The target was a DUF4258 domain-containing protein from the Terrabacteria group, or possibly one domain of it. Its binding site spread across helices, strands and loops, mixing charged side chains with aromatic and aliphatic ones. The binder was a nanobody, numbered here sequentially along its chain. All structures and effects on binding below were a model's predictions, and none was measured.

Target sequence: MSEGPDYAELRRIFEAKQYVLTAHASSRAIERDIDDFEIEEAVLAGSVIEDYPDDKYSPSCLILGRTRRGRILHVHLCYPPTVKVITVYEPSPDEWESDLKTRKS

Starting nanobody: QVQLVESGGGLVQPGGSLRLSCAASGIKYRINEMGWYRQAPGKQRELVARSELGAPKEYADSVKGRFTISRDNDKSTVYLQMNSLKPEDTAVYYCNIKQFDPVIGDLLESWGQGTQVTVSS

Predicted complex (target, then binder):
């Protein structure tokens, strides 16, 4: 089982703005009209819904969060050595059950 | 080395259909995105359709309602169903995947060799 920072540590990192957006995540956020503060809001108010442990690489996870304006986002990010946002999107009901946490088969 | 093998291209009459396939092998990291791009002679390569896991599928405006992207993650394969084909769809179609490479800290992009689609009466 891969171990990344707990959510309290992720919150602290995001509150301190010590995370990095990858070039990919920045590009997708622009295309999807998602502002940096929305990403921060989603992470700070959200929860981990999938964990992608990889002992050979930085562990990563998928966070579900609601922005202050009510927008539902998924934020994919990795942990050590630097918290990086890999991508961000509004989850598709075609790909997720109504709870937006469970993948459709 | 990642290898992408496209198939399913060919010559078809207007209004016809084709199904493109792209099988990826040599995958090292989780595939974040799979997609199709096309390039007609004298034109820039353009996005046709892409599927980033969990996100809504995205299509070029010119193909919406006619083309459908799908993927089989177990087989590392992406498909493009092309219906109601028009002469304007004539192009080389390229498969593209993106994997997050934690060493470089960003997505690593890989391209197929392309498959020709020709729509002509």
């Amino acid at each position: 089982m891969s171990e990344g920072p707990d959510y309290a540590e992720l919150r602290r990192i995001f509150e301190a703005k010590q995370y990095v957006l990858t070039a990919h995540a920045s590009s997708r956020a622009i295309e999807r009209d998602i502002d940096d503060f929305e990403i921060e809001e989603a992470v700070l108010a959200g929860s981990v819904i999938e964990d992608y442990p990889d002992d050979k690489y930085s562990p990563s996870c998928l966070i579900l969060g609601r922005t202050r304006r009510g927008r539902i986002l998924h934020v994919h990010l990795c942990y050590p050595p630097t918290v990086k946002v890999i991508t961000v999107y509004e989850p598709s009901p075609d790909e997720w059950e109504s709870d937006l946490k469970t993948r459709k088969s | 080395q990642v290898q992408l093998v496209e198939s399913g291209g060919g010559l078809v009459q207007p209004g016809g259909s084709l199904r493109l396939s792209c099988a990826a092998s040599g995958i090292k990291y989780r595939i974040n995105e799979m997609g199709w791009y096309r390039q007609a002679p004298g034109k820039q390569r353009e996005l046709v359709a892409r599927s980033e896991l969990g996100a809504p599928k995205e299509y070029a405006d010119s193909v919406k309602g006619r083309f459908t992207i799908s993927r089989d993650n177990d087989k590392s394969t992406v498909y493009l169903q092309m219906n109601s084909l028009k002469p304007e769809d004539t192009a080389v179609y390229y498969c593209n995947i993106k994997q997050f490479d934690p060493v470089i800290g960003d997505l690593l992009e890989s391209w197929g060799q392309g498959t020709q689609v020709t729509v002509s009466s």

At the start, the nanobody's CDR1 touched the target's Tyr52 and Tyr57. CDR2 faced a charged helical patch (Arg28, Glu31, Arg32) and the stretch from Thr87 to Trp96, while CDR3 reached His24, Tyr57 and Ile86. Each design was made from the running best and compared with it.

The first design combined Tyr29Trp, Glu52Leu and Pro102Leu, and it underperformed badly in silico. No reliable pose emerged. Tyr29 and Pro102 had both rested on the target's Tyr57, while Glu52 had hydrogen bonded to the target's His24 and Thr87 and formed salt bridges with Arg28 and Arg32. Leucine can make neither kind of bond, making it a plausible, though unproven, culprit.

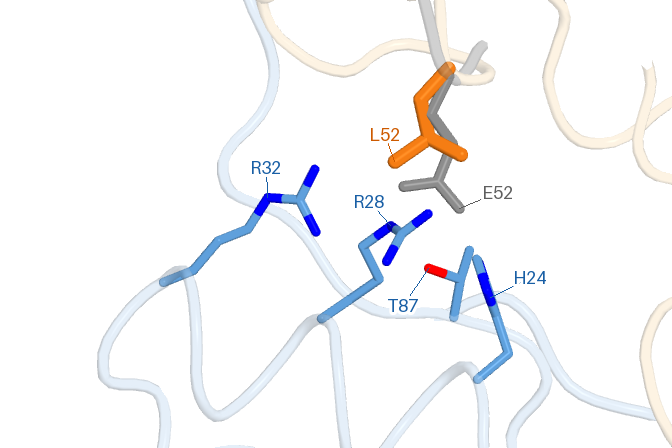
Glu52Leu beside the target's His24, Arg28, Arg32 and Thr87, with the old side chain gray, the new one orange and target residues blue. Throughout, dashed lines are the polar contacts of just the one model drawn; the text goes by what most predictions agree on, which may be fewer bonds.

Rewriting CDR3 with Ile104Trp, Gly105Tyr, Asp106Ser and Leu107Asn made binding far less likely, by the model. Tyr105 found the target's Lys84 and Asn107 hydrogen bonded to His24, but Trp104 found no lasting partner. Ser106 gave up the aspartate's hydrogen bonds to the backbone of the target's Ala23 and His24, a loss the new contacts may not have repaid.

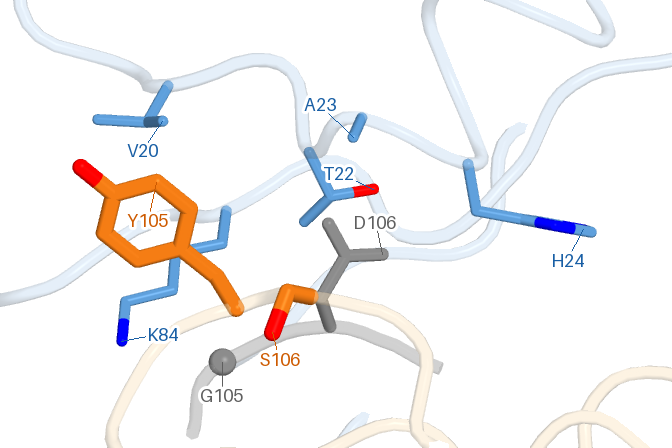
Gly105Tyr and Asp106Ser near the target's Thr22, Ala23, His24 and Lys84.

Arg50Tyr, Glu58Asp, Asp106Gly and Leu107Pro were strongly disfavored by the calculation, which could not place the nanobody with confidence. Arg50 had paired with the target's Glu31, and Glu58 with its Arg32. Tyrosine lacks the charge and aspartate has less reach, so both pairings may have suffered, along with CDR3's hold near the target's His24.

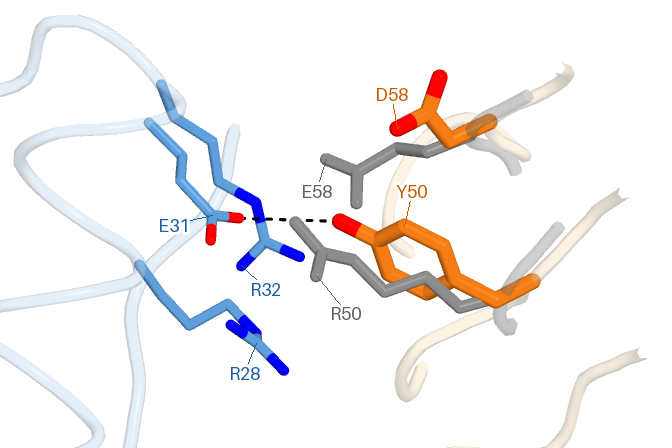
Arg50Tyr and Glu58Asp with the target's Arg28, Glu31 and Arg32.

With Lys28Thr, Gly54Phe and Leu107Ala, the modelled interface deteriorated. Position 28 remained peripheral, and Ala107 still touched the target's His24. Phe54 nestled among the target's Tyr52, Leu62, His76, Tyr89 and Arg103, but the glycine's backbone hydrogen bonds to Ser92 and Trp96 disappeared. The binder's Glu52 also let go of His24 and Thr87, suggesting that the ring fitted only by displacing CDR2.

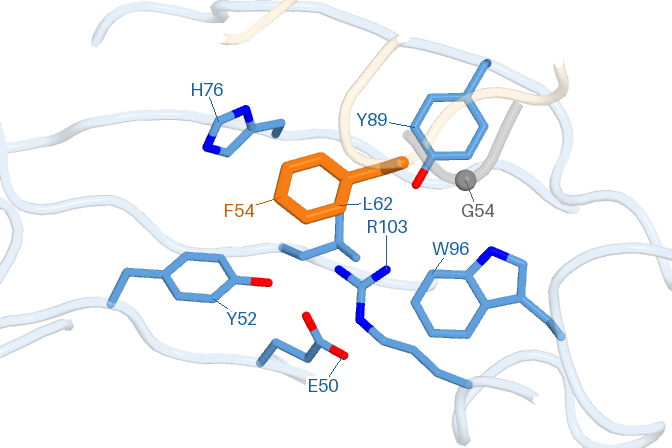
Gly54Phe among target residues including Tyr52, His76, Tyr89 and Trp96.

Next came Tyr29Arg, Asn32Phe and Ala55Val, which fell far behind in silico. Arg29 still lay against the target's Tyr57, Phe32 gained His76 and Ile86, and Val55 added Arg32 to the alanine's contact with Tyr89. However, the binder's Arg50 and Glu52 lost packing against the target's Arg28 and Thr87, respectively. The added bulk may have disturbed their seating.

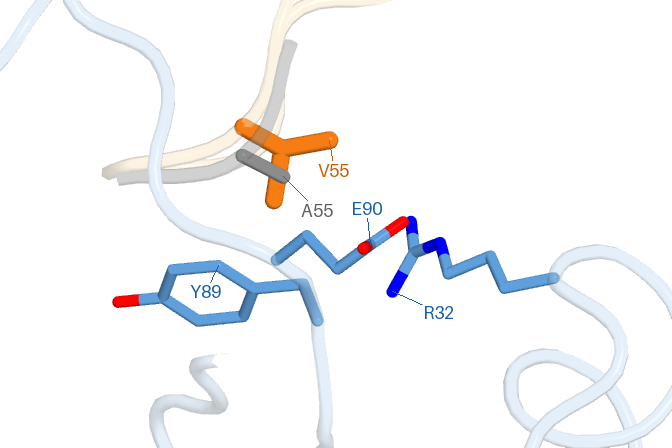
Ala55Val beside the target's Arg32, Tyr89 and Glu90.

A design carrying Glu33Asn, Arg50Gly, Ala55Phe and Asp106Glu was much less likely to bind, by the model, and had no dependable pose. It removed the charges through which Glu33 and Arg50 had paired with the target's Arg28 and Glu31. It also put a large ring where alanine had met the target's Tyr89 and lengthened the acid at 106. Any of these could have contributed.

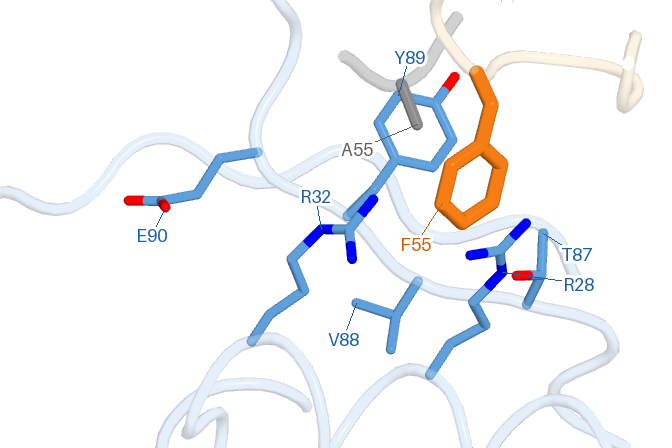
Ala55Phe near the target's Arg32, Thr87, Tyr89 and Glu90.

The calculation heavily disfavored Gly54Phe together with Pro102Gly, Gly105Val and Asp106Trp. Phe54 again reached the target's Tyr52, His76 and Tyr89 at the expense of the bonds to Ser92 and Trp96. In CDR3, Gly102 and Val105 only grazed the target, and Trp106 lost the aspartate's hold on the target's Ala23 and His24. Both loops seemed to have surrendered polar anchors.

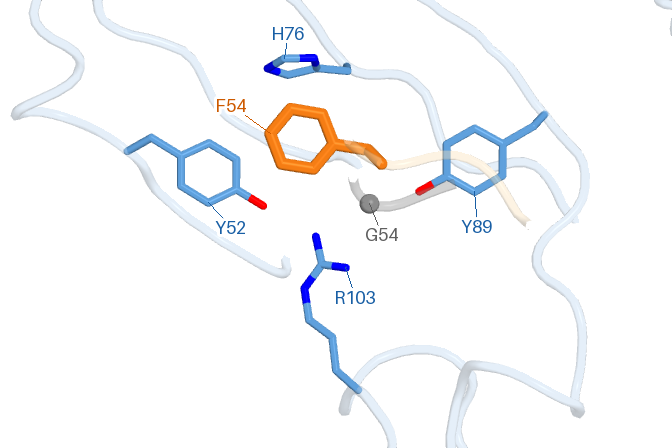
Gly54Phe with the target's Tyr52, His76, Tyr89 and Arg103, the old binder laid onto the new pose.

Lys28Ser, Phe100Tyr and Asp101Gly outperformed the starting nanobody in silico. Neither Ser28 nor Gly101 steadily touched the target. Tyr100 stayed on the target's Ile86 while trading Cys78 for His76, and the binder's Ile104 gained a backbone hydrogen bond to Lys84, although Glu52 lost its salt bridge to the target's Arg28. Glycine may have let CDR3 settle differently, but no mutation could be credited individually. All three were carried forward in the new running best.

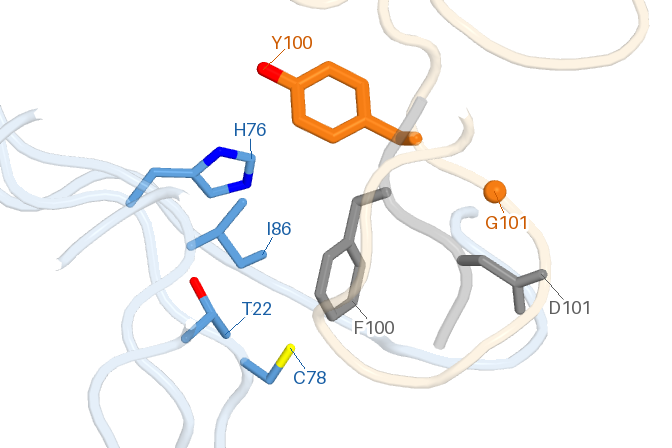
Phe100Tyr and Asp101Gly near the target's His76, Cys78 and Ile86.

Asn32Leu, on its own, was disfavored by the calculation. The asparagine had only brushed the target's His24 and Thr87, whereas leucine packed against His24, and the binder's Glu52 regained its bridge to Arg28. These contacts did not explain the decline.

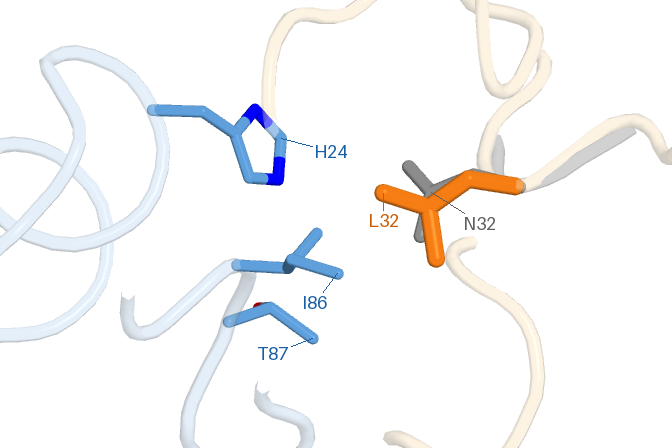
Asn32Leu beside the target's His24, Ile86 and Thr87.

The modelled interface deteriorated sharply with Arg30Ser, Tyr100Ser, Pro102Phe and Leu107Trp. Ser30 lost the arginine's packing on the target's Tyr52 and its salt bridge with Asp55. Ser100 left the target's His76 and Ile86, and Phe102 hardly met Tyr57. Trp107 spread across His24, Ile86 and Thr87, but apparently could not compensate for the losses.

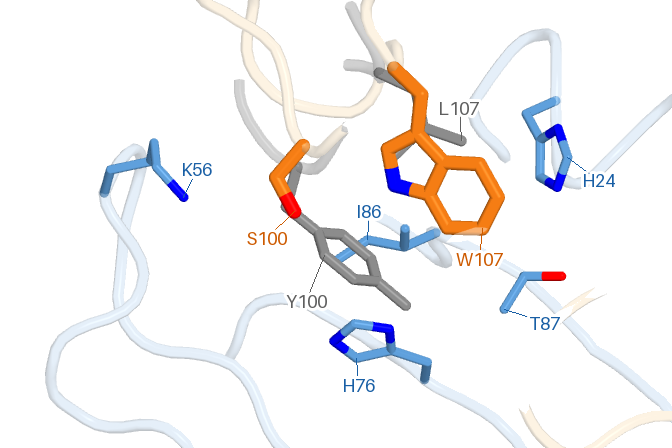
Leu107Trp and Tyr100Ser with the target's His24, Lys56, His76, Ile86 and Thr87.

Arg30Leu, Arg50Gln, Glu52Asp and Leu53Met underperformed by a wide margin in silico. Leu30 still met the target's Tyr52 but could not form a salt bridge with Asp55, and Gln50 disengaged. Met53 added a backbone hydrogen bond to the target's Tyr89. Asp52 kept the bridge to the target's Arg32 while losing His24 and Thr87, suggesting that glutamate's length mattered as well as its charge.

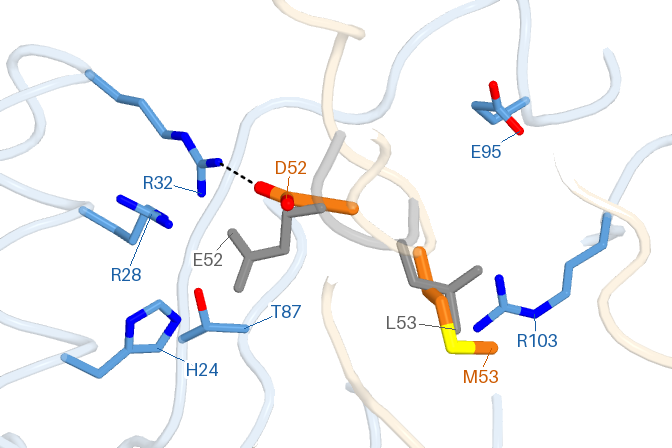
Glu52Asp and Leu53Met near the target's His24, Arg32, Thr87 and Arg103.

Introducing Arg30Val, Gly54Tyr and Ala55Asn left the nanobody far less likely to bind, by the model, with its placement uncertain. Valine removed the charge facing the target's Asp55, and asparagine put a polar group where alanine had touched Tyr89. Tyrosine may also have crowded the turn where Gly54 had bonded to the target's Ser92 and Trp96.

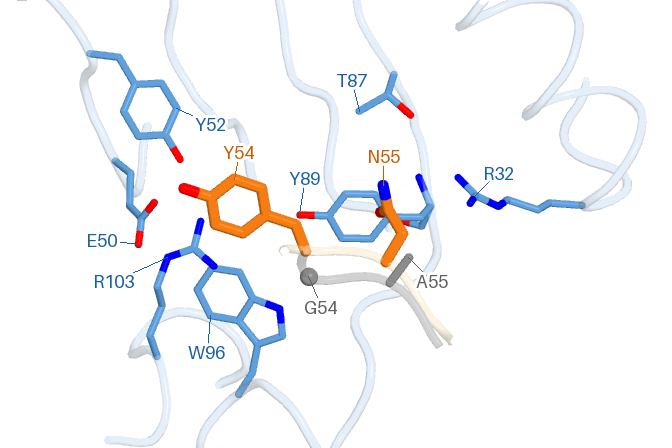
Gly54Tyr and Ala55Asn near the target's Arg32, Tyr89 and Trp96, the variant laid onto the earlier design's pose.

The single mutation Leu53Glu performed about the same in silico. Leucine had made only glancing contact with the target, while glutamate packed against its Arg103 and formed a salt bridge. The cost of taking water away from those charges may have offset their attraction. The running best stayed unchanged.

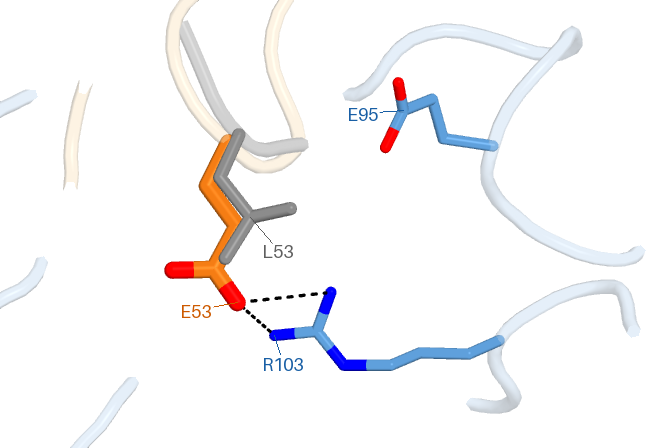
Leu53Glu with the target's Glu95 and Arg103.

Arg50Met, Gly54Arg and Gly105Phe were strongly disfavored by the calculation and yielded no convincing pose. Methionine could not replace the salt bridge to the target's Glu31. Both glycines had bonded through the backbone, Gly54 to the target's Ser92 and Trp96 and Gly105 to Ser58, and large side chains may have prevented such close approaches.

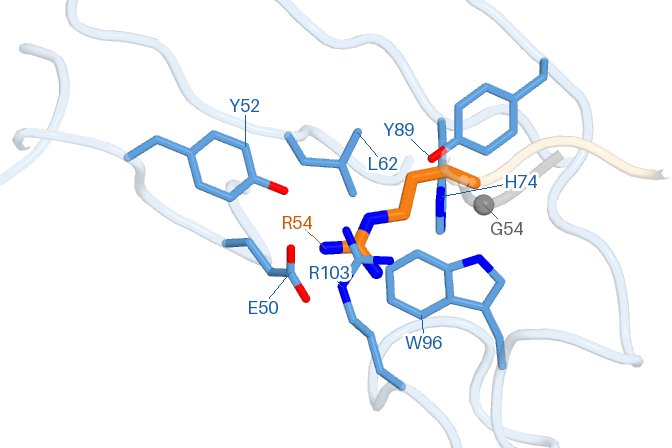
Gly54Arg near the target's Glu50, Tyr89, Trp96 and Arg103, the variant laid onto the earlier design's pose.

With Tyr100Thr, Gly105Ser and Leu107Ser, binding became less likely, by the model. Thr100 retained the target's Ile86 but not His76, Ser105 lost the backbone bond to Ser58, and Ser107 scarcely reached His24. The binder's Ile104 also lost its bond to Lys84. CDR3 appeared to hold on more loosely with these small polar residues.

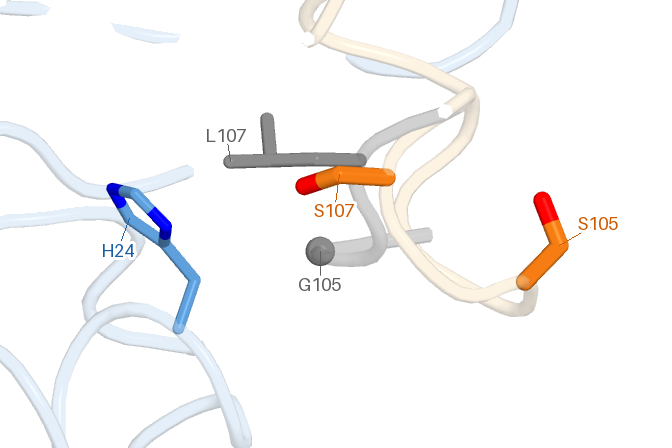
Gly105Ser and Leu107Ser with the target's His24, the old binder laid onto the new pose.

Ser28Thr, Gly54Phe, Tyr100Phe and Val103Ser made the modelled interface deteriorate markedly. Positions 28 and 103 stayed clear of the target, and Phe100 preserved the tyrosine's packing. As in its first appearance, Phe54 lodged by the target's Tyr52, His76 and Tyr89 while the binder's Glu52 lost His24 and Thr87. The recurrence pointed toward position 54, without isolating it.

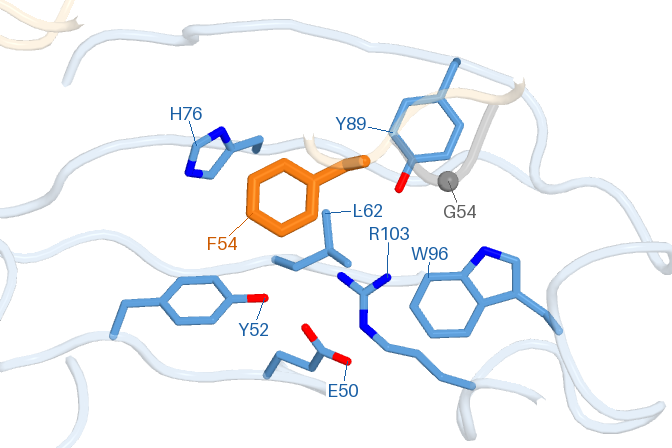
Gly54Phe among the target's Tyr52, His76, Tyr89, Trp96 and Arg103.

Arg30Asn, tested alone, underperformed in silico. Arginine had laid its long side chain against the target's Tyr52 and paired with Asp55, whereas the shorter, neutral asparagine made no steady contact. Gains elsewhere, including a salt bridge from the binder's Lys57 to the target's Glu95, apparently did not make up for it.

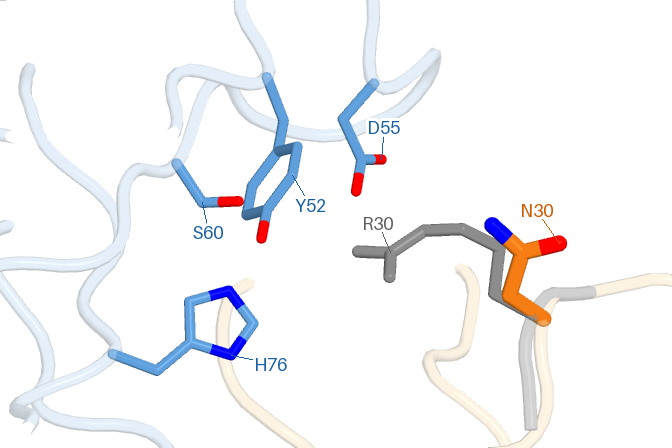
Arg30Asn near the target's Tyr52, Asp55, Ser60 and His76.

The combination of Asn32Leu, Leu53Glu, Pro56Tyr and Leu108Ile was favored by the calculation. Proline had touched only the target's Ser92, but Tyr56 lay along Glu90, Pro91, Ser92 and Pro93, and aromatic rings often pack well against prolines. Glu53 again paired with the target's Arg103, Leu32 met His76, and Ile108 stayed off the interface. Since neither Asn32Leu nor Leu53Glu had helped alone, Tyr56 was a tempting explanation, though the mutations may have acted together. All four passed into the new running best.

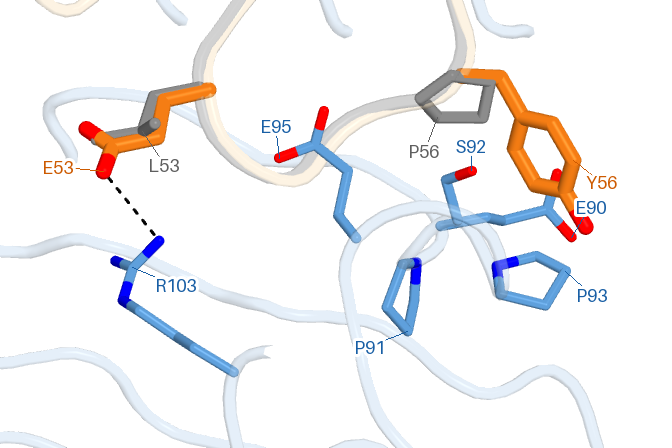
Pro56Tyr and Leu53Glu with the target's Glu90, Pro91, Ser92, Pro93 and Arg103.

With Val103Gly alone, the modelled interface improved, and the mutation was kept. Valine had been packing on the target's Tyr57, and glycine made no lasting contact. The binder's Tyr100 moved from the target's Ser58 and Ser60 onto Tyr57, while Leu32 gained Ile86 and Arg30 packed against Asp55. Removing the branched side chain perhaps freed CDR3 to seat its neighbors better.

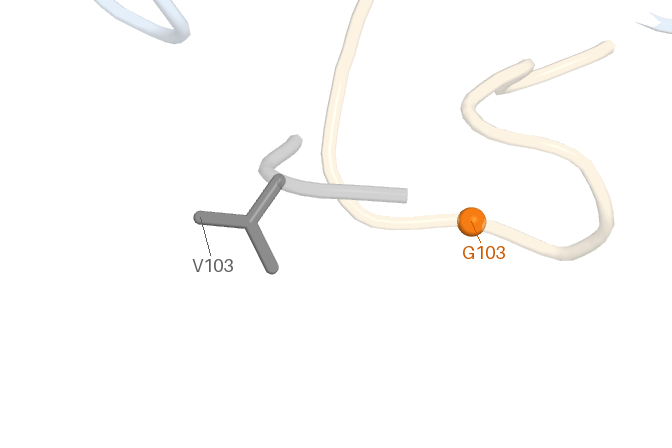
Val103Gly, with the old binder laid onto the new pose and no target residue close enough to be drawn.

That design was the overall best, with a confidently predicted interface and a far higher likelihood of binding than the start, by the model. It carried Lys28Ser, Asn32Leu, Leu53Glu, Pro56Tyr, Phe100Tyr, Asp101Gly, Val103Gly and Leu108Ile.

Final nanobody: QVQLVESGGGLVQPGGSLRLSCAASGISYRILEMGWYRQAPGKQRELVARSEEGAYKEYADSVKGRFTISRDNDKSTVYLQMNSLKPEDTAVYYCNIKQYGPGIGDLIESWGQGTQVTVSS

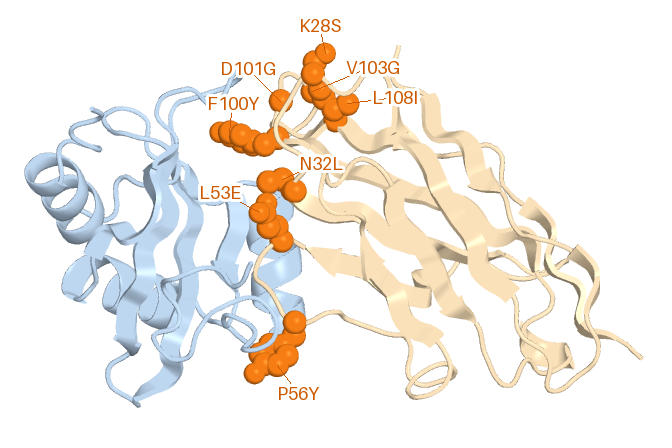
The whole final complex, with the target pale blue, the binder pale orange and side chains that differ from the start as orange spheres.

Against this target, the predictions favored complementary charges with enough reach. The binder's Glu33, Arg50 and Glu58 paired with the target's Arg28, Glu31 and Arg32, respectively, while Glu52 linked His24, Arg32 and Thr87. Arginine at binder position 30, facing the target's Tyr52 and Asp55, had direct support from a single mutation. Asp106 ended up bonded to the target's Tyr57 and Lys84, and Glu53 offered an apparently optional bridge to Arg103.

Around those charges, the favored design placed the binder's Tyr29, Tyr100 and Pro102 against the target's Tyr57, Leu32 and Leu107 against His24, and Tyr56 along the target's Glu90 to Pro93 loop. It stayed small at binder positions 54 and 55, where glycine bonded to the target's backbone and alanine touched Tyr89, and it used glycines at 101, 103 and 105 in CDR3.

The predictions argued against bulk at binder positions 54 and 55, against shortening or neutralizing the charges at 30, 50 and 52, and against small polar replacements at 100 and 107, although most of that evidence came from combined mutations. Extra packing tended to be disfavored when it came at the cost of existing hydrogen bonds and salt bridges.